Side-chain edits in a minibinder against oxidized purine nucleoside triphosphate hydrolase

The surface covered by this 69-residue minibinder is the C-terminal strand of its target, oxidized purine nucleoside triphosphate hydrolase, together with parts of a neighbouring strand and helix. Every structure and every change in binding described here is computed by a predictive model, not measured.

Target sequence: MCIENHTTLILLVRACPCGGKQGGDPITHVLLGYKKRGFGVGKYTGIGGKIEPGETVRAAAVREMREETGVVMSVQDLVDAGHLTFYFPTRPKWSLTTRIFIGRRWQGEPTETGEIRPVWFEIDHLPFDAMWDDATYWYPYVLAHKRVRAIFTFSTDCKTVATSEIEMW

Starting binder sequence: MELLEAMVVYSATGFKRFIEVYRDKGFYIIRVQREGSERITLFTVPNRRALRATLARVIRTVPALRDSQ

Here is the predicted structure of the unmutated complex.
Amino acid sequence: MCIENHTTLILLVRACPCGGKQGGDPITHVLLGYKKRGFGVGKYTGIGGKIEPGETVRAAAVREMREETGVVMSVQDLVDAGHLTFYFPTRPKWSLTTRIFIGRRWQGEPTETGEIRPVWFEIDHLPFDAMWDDATYWYPYVLAHKRVRAIFTFSTDCKTVATSEIEMW
Amino acid sequence: MELLEAMVVYSATGFKRFIEVYRDKGFYIIRVQREGSERITLFTVPNRRALRATLARVIRTVPALRDSQ
Repeated sequence: MCIENHTTLILLVRACPCGGKQGGDPITHVLLGYKKRGFGVGKYTGIGGKIEPGETVRAAAVREMREETGVVMSVQDLVDAGHLTFYFPTRPKWSLTTRIFIGRRWQGEPTETGEIRPVWFEIDHLPFDAMWDDATYWYPYVLAHKRVRAIFTFSTDCKTVATSEIEMW
Repeated sequence: MELLEAMVVYSATGFKRFIEVYRDKGFYIIRVQREGSERITLFTVPNRRALRATLARVIRTVPALRDSQ
């Protein structure tokens, strides 16, 4: 199955400033966006969107962050956290890939736009019931400083994960 | 989450892979990890048919099992 949609997603995080010794500082909060229109309206997701022709993955990620929230980031401040592939067998045009980044440094404050409403969540209280079903499978690992490579196949309802394969390290 | 089965599968180069099968609510989970690696692969499938198919594929990528479980 050929996938035409390639996207980015940044998770802005806050971490405990205790200077963690191993595995990085513990993440305590993550920024999600309430999607106000378009694909996935009504759900919380990380901040991102489609990669445009001629655009690098990291350039797309920081562009989408600025457009959707007003936050400015350097591409060098993105931490590669994963690569997800989503198949929708009954809606093949929905199928997509997503490159996941963690962001810890940025300029400005996230502000609401016409596209999304940004909201900070404690990582122990993520709104999974208002997120895509795959989120429960991978967010916990990425927010614990793991990298993931995963393939999700959605069921015929296009809402629940039928099968998944997740490699993490 | 309930462990249903555990097995050791040897690669052509002699490295062990640990394969565990779990049941969790309405799903089956296959956990695969090579000995000495921090990489873990989880396969989640909805039923026994999918479990059998996925497990056969996972086992097929390595030499036949040697009984160590």

At the start, the binder's fourth strand pairs with the target strand, with backbone hydrogen bonds from binder Ile40, Leu42 and Thr44 to target Met168, Ile166 and Ser164, respectively. Each step edits the best binder so far, called the reference, and is compared with it. Edited residues always belong to the binder.

Step 1, E38H+P46I, alters the loops at either end of the fourth strand. Glu38 grazes target Met168 and Trp169, and Pro46 grazes target Ala162 and Thr163. Computed binding goes down sharply, and the model cannot place the binder reliably. Such light contacts do not explain the loss, although proline may help set the shape of its loop.

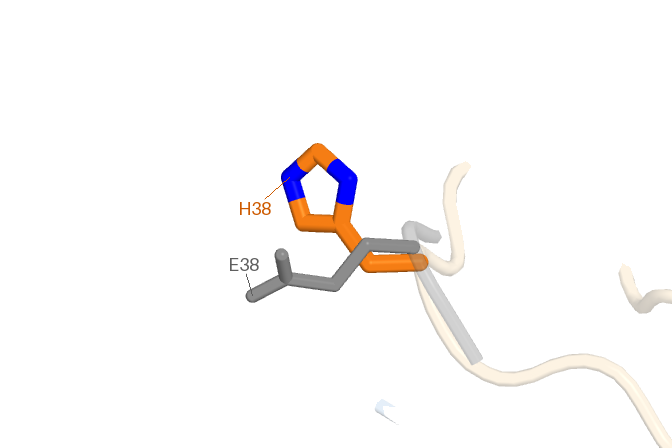
E38H, with the old side chain in gray and the new in orange; target residues, blue in these close-ups, are here too distant to draw. Throughout, dashed lines are the polar contacts of just the one model drawn; the text counts only contacts that most of the models share.

In step 2, L42Y+P46I, the same proline edit accompanies a change at Leu42, whose side chain rests against target Met168. The result is a large fall in computed binding, with no dependable binding mode. Tyrosine may be too bulky for the leucine site, but P46I could equally be responsible.

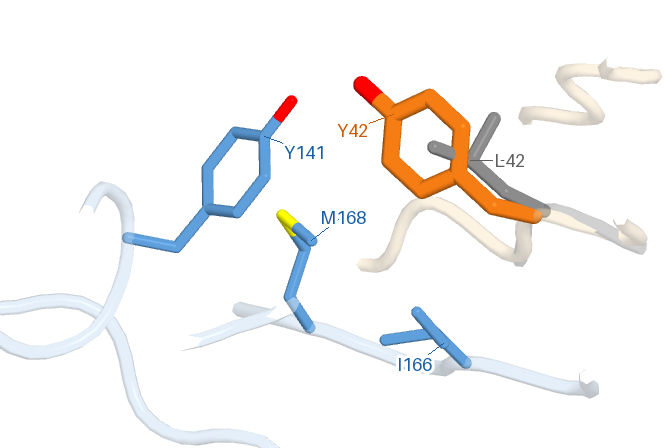
L42Y with target Tyr141, Ile166 and Met168.

Step 3, F43S+P46A, removes the ring that lies against target Glu165 and again replaces the loop proline. Computed binding drops steeply, and the binder's position becomes uncertain. Serine offers little packing surface and alanine frees the backbone, so either could loosen this end of the strand.

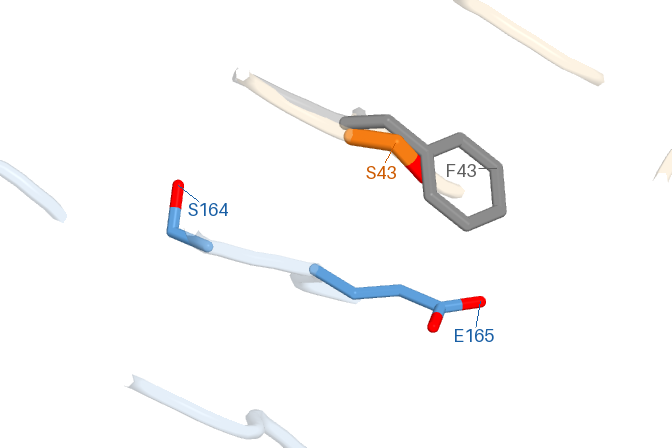
F43S with target Ser164 and Glu165.

Step 4 is T41I+V45E. Thr41 lightly contacts target Glu165, Ile166 and Glu167, while Val45 just reaches target Ala162 and Thr163. Computed binding goes far down, leaving no reliable complex. One possible reason is that the new glutamate brings negative charge toward an already acidic target strand.

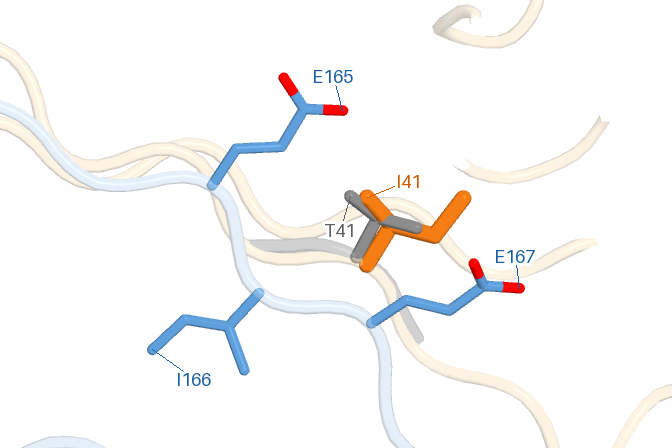
T41I with target Glu165, Ile166 and Glu167.

Step 5, I40H+L42H, replaces the residues whose backbones pair with target Met168 and Ile166. A large decrease in computed binding follows, and the binder has no well-defined placement. Histidine can make the same backbone bonds, so the loss may reflect a need for nonpolar side chains near target Met168.

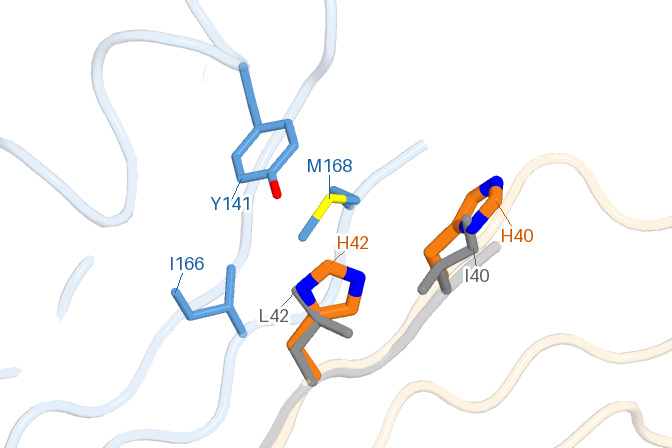
I40H+L42H with target Tyr141, Ile166 and Met168.

Step 6 makes R39P+F43I. Arg39 forms a salt bridge with target Glu167 and leans on target Trp169, though it also sits near the like charge of target Arg149; Phe43 contacts target Glu165. Computed binding is about unchanged, and the reference is kept. The binder adopts a different pose in which neither new residue holds a target contact, so this says little about what the original pose tolerates.

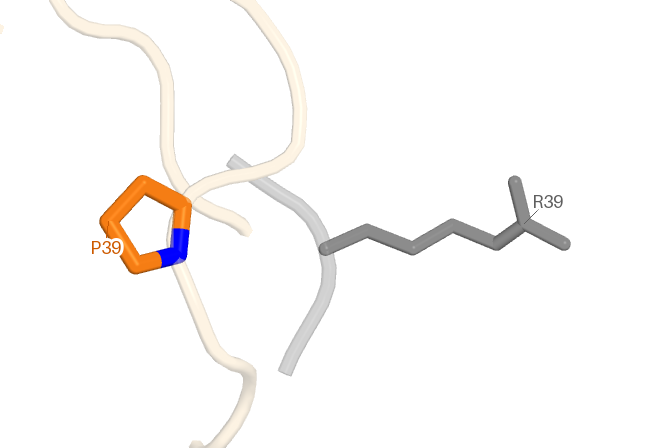
R39P, with the old binder laid onto the new pose and no target residue near enough to draw.

In step 7, T41V+T44Q, two threonines change. Thr41 only skims the target strand, whereas Thr44 sits against target Tyr137 and has a hydrogen bond to target Ser164 beyond the backbone pairing. Computed binding falls heavily, and no trustworthy pose remains. Since valine preserves threonine's shape, the longer glutamine is the likelier cause, though it is not tested alone.

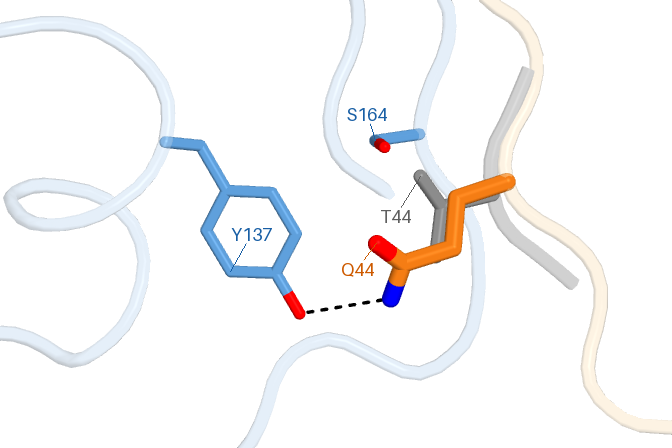
T44Q with target Tyr137 and Ser164.

Step 8, F43R+T44F, changes the neighbours that lie against target Glu165 and Tyr137, respectively. This sends computed binding far down. A salt bridge and an aromatic pairing are conceivable, but the model finds no convincing complex. The space beside target Tyr137 may be too tight for a phenyl ring.

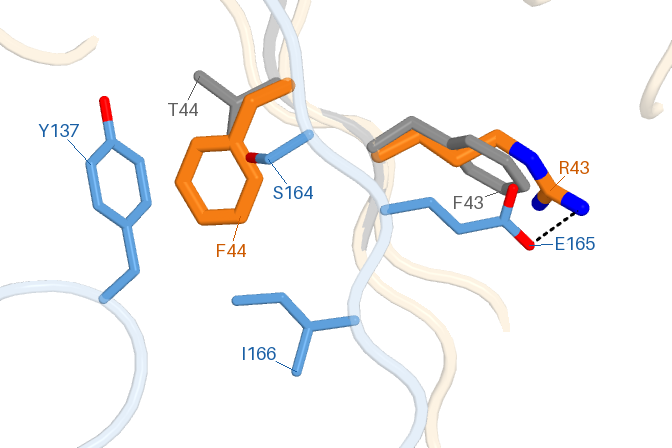
F43R+T44F with target Tyr137, Ser164, Glu165 and Ile166.

Step 9, I40L+P46L, puts leucine at the backbone partner of target Met168 and at the proline bordering target Ala162 and Thr163. Computed binding goes down. Leu40 keeps the backbone bond and adds packing against Met168, and Leu46 settles against Ala162. These added contacts do not account for the decline, which may arise from altered backbone preferences.

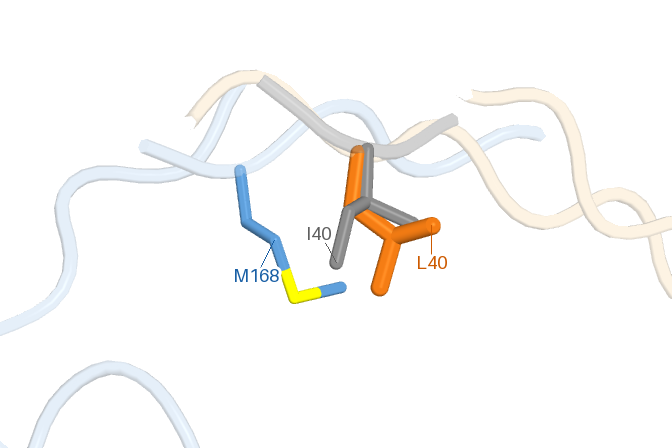
I40L with target Met168.

Step 10, I40V+V45E, shortens the residue paired with target Met168 and puts a charge in place of the valine near target Thr163. Computed binding is much lower, and the binder cannot be docked with confidence. V45E is shared with step 4, which casts suspicion on the glutamate without isolating it.

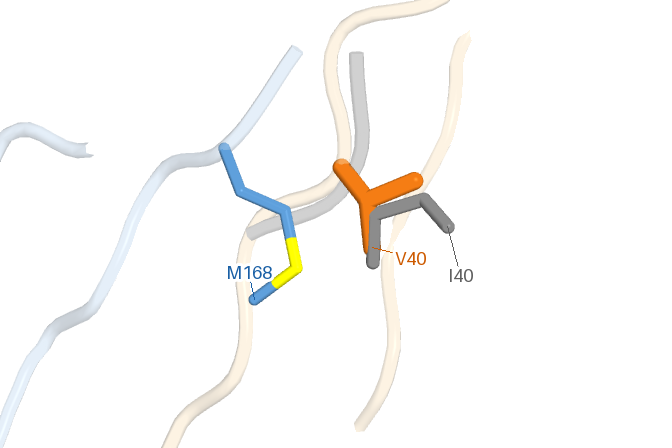
I40V with target Met168.

Step 11, V8L+E20Y, involves the binder's first and second strands, where neither old residue has a lasting target contact. Computed binding stays about level, and the starting design remains the reference. The new side chains also stay clear of the target, consistent with the lack of effect.

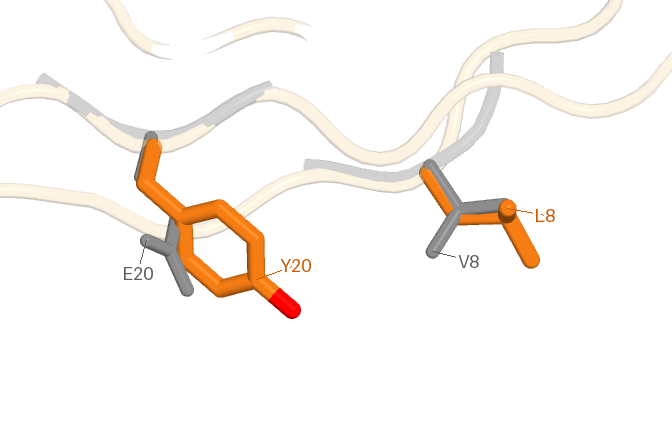
V8L+E20Y, with no target residue close enough to draw.

Step 12, R39F+T44S, removes the arginine that meets target Glu167 and Trp169, and trims a methyl group from the threonine beside target Tyr137. Computed binding declines steeply, with no reliable pose. Phenylalanine cannot form the salt bridge, and serine favors strands less than threonine does; either could contribute.

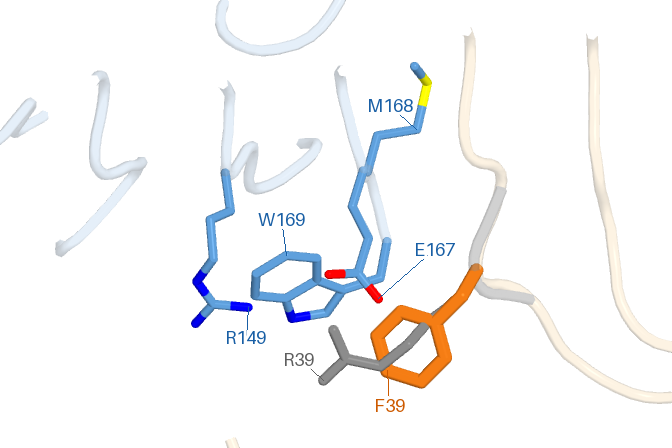
R39F with target Arg149, Glu167, Met168 and Trp169.

Step 13 is F18H+L51A, in the binder's second strand and its helix. Neither Phe18 nor Leu51 consistently touches the target. Computed binding goes up, and this variant becomes the reference. His18 and Ala51 make no consistent contact either, so any explanation is indirect, perhaps a change in how the fold supports the pairing strand.

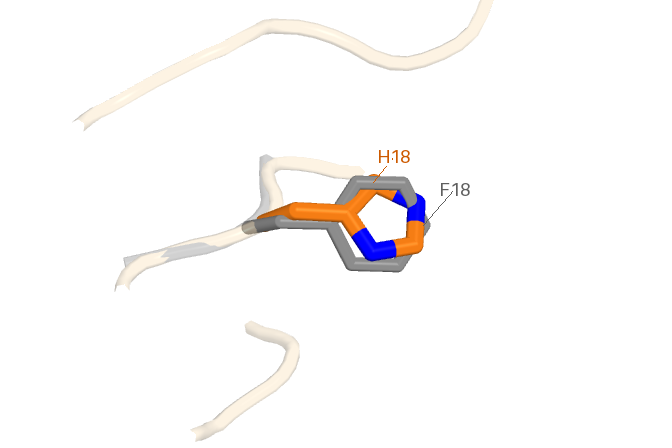
F18H, with no target residue within drawing range.

On this background, step 14 makes F43A+T44D. Phe43 still lies against target Glu165, and Thr44 retains its contact with target Tyr137 and its backbone bond to target Ser164. Computed binding goes down by a wide margin, and the pose is uncertain. Alanine gives up packing, while aspartate is a poor strand former and adds charge near an acidic surface; both are plausible costs.

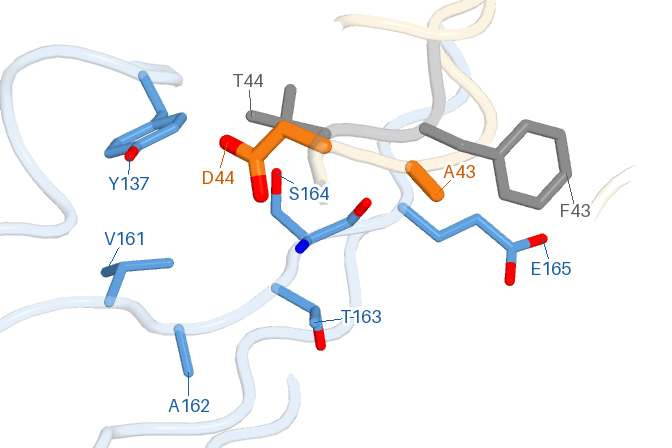
F43A+T44D laid onto the earlier design's pose, with target Tyr137 and Val161 through Glu165.

Step 15, E20L+E35D, changes glutamates in the second strand and a loop, both without persistent target contacts. There is no appreciable change in computed binding, and the edits are not kept. Leu20 and Asp35 likewise remain out of contact.

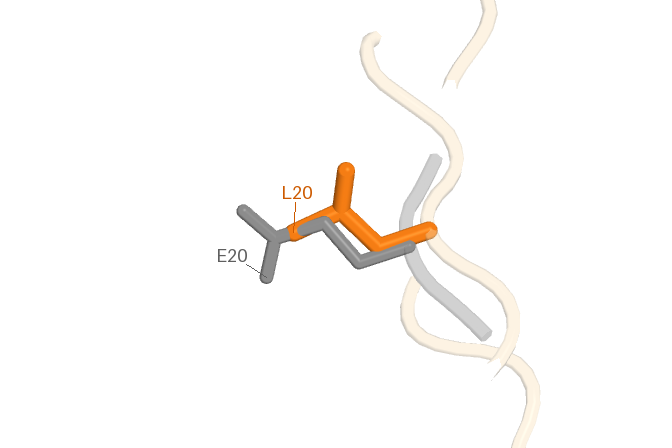
E20L, with no target residue near enough to show.

Step 16, I40L+F43V, revisits the partners of target Met168 and Glu165. Computed binding holds roughly steady, so the reference stands. Leu40 keeps its backbone bond and adds side-chain contact with Met168, Val43 still meets Glu165, and binder Arg57 gains a salt bridge to that glutamate. Valine thus seems adequate at position 43 in this setting. The result also hints that P46L drove the loss in step 9, although the backgrounds differ.

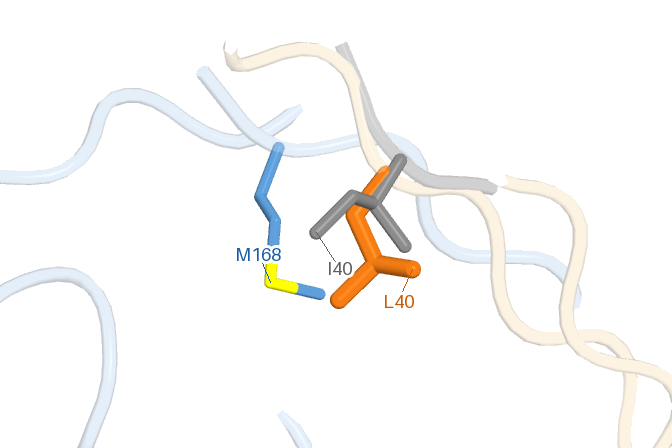
I40L beside target Met168.

Step 17, E38F+I40F, places aromatic rings at Glu38, on the fringe of target Met168 and Trp169, and at Ile40, the backbone partner of Met168. Computed binding falls a long way. Yet Phe38 rests against Trp169, and Phe40 lies against Met168 with the backbone bond intact. The contacts leave the loss unexplained.

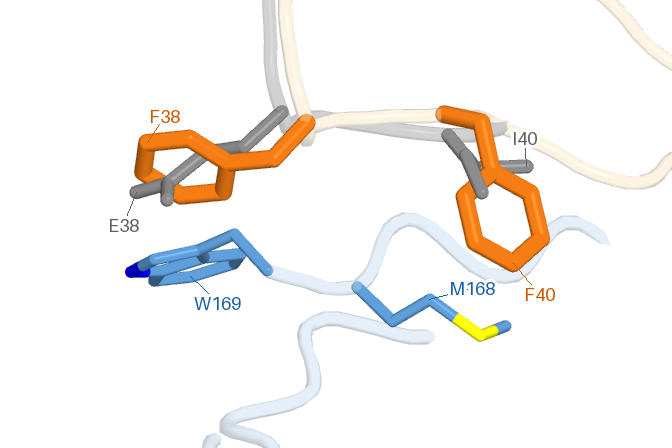
E38F+I40F with target Met168 and Trp169.

In step 18, A50M+L65R, the edits fall in the binder's helix and the loop after it, where neither old residue maintains a target contact. Computed binding rises, and both edits are carried forward. Met50 just reaches target Thr163, Arg65 stays out of contact, and binder Glu38 now sits against target Trp169. These small additions may help, as may a more polar tail, but the two edits cannot be separated.

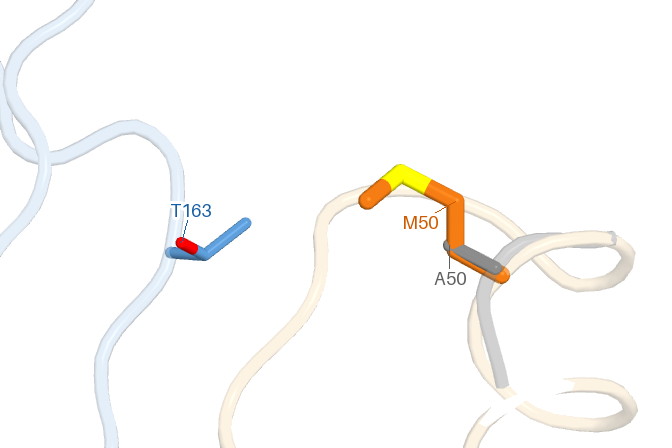
A50M with target Thr163.

Step 19 makes F27M+P63R. Phe27, in the third strand, brushes target Tyr137, Val161 and Ala162, while Pro63, in the helix, has no regular target contact. Computed binding goes up, making this variant the reference. Met27 brushes the same residues, Arg63 gains no stable partner, and binder Glu38 loses its packing against target Trp169. The contacts offer no clear reason; a flexible methionine or a helix relieved of proline might let the binder settle better.

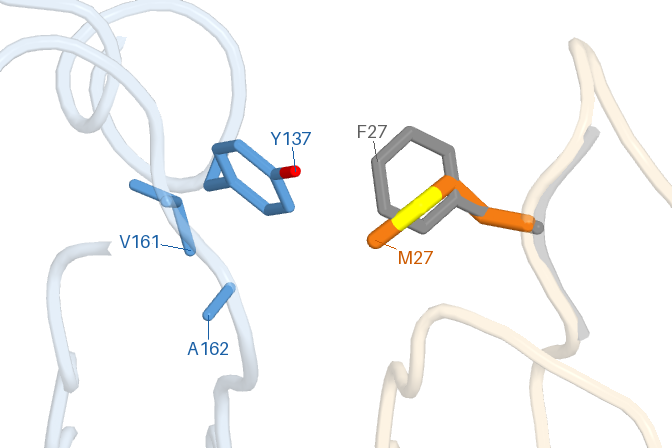
F27M with target Tyr137, Val161 and Ala162.

The best design overall is that of step 19, carrying F18H+F27M+A50M+L51A+P63R+L65R. Its computed binding is far above that of the start, and its interface is predicted with confidence.

Final binder sequence: MELLEAMVVYSATGFKRHIEVYRDKGMYIIRVQREGSERITLFTVPNRRMARATLARVIRTVRARRDSQ

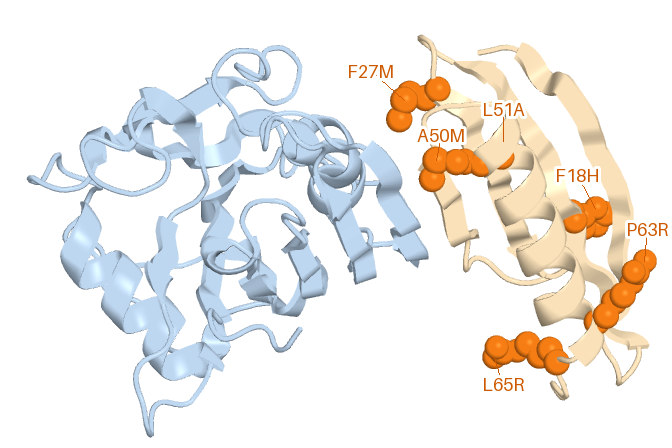
The whole final complex, with the target in pale blue, the binder in pale orange and side chains that differ from the start as orange spheres.

The predictions favor a binder that pairs a strand with the target's C-terminal strand, through backbone bonds from positions 40, 42 and 44 to target Met168, Ile166 and Ser164. The favored side chains are aliphatic at 40 and 42, with Leu42 against target Met168; hydrophobic at 43, against target Glu165; threonine at 44, beside target Tyr137; and valine at 45, which ends up against target Thr163. In this pose, arginine at 39 suits target Glu167 and Trp169. Because all edits come in pairs, these preferences are inferences.

The predictions disfavor variants that replace Thr44 or Pro46, put glutamate at 45, put rings at 40 or 42, or put alanine or a polar residue at 43. Extra packing along the strand does not by itself raise computed binding. What the predictions favor is leaving that strand intact and adjusting the fold around it, at positions that touch the target lightly or not at all.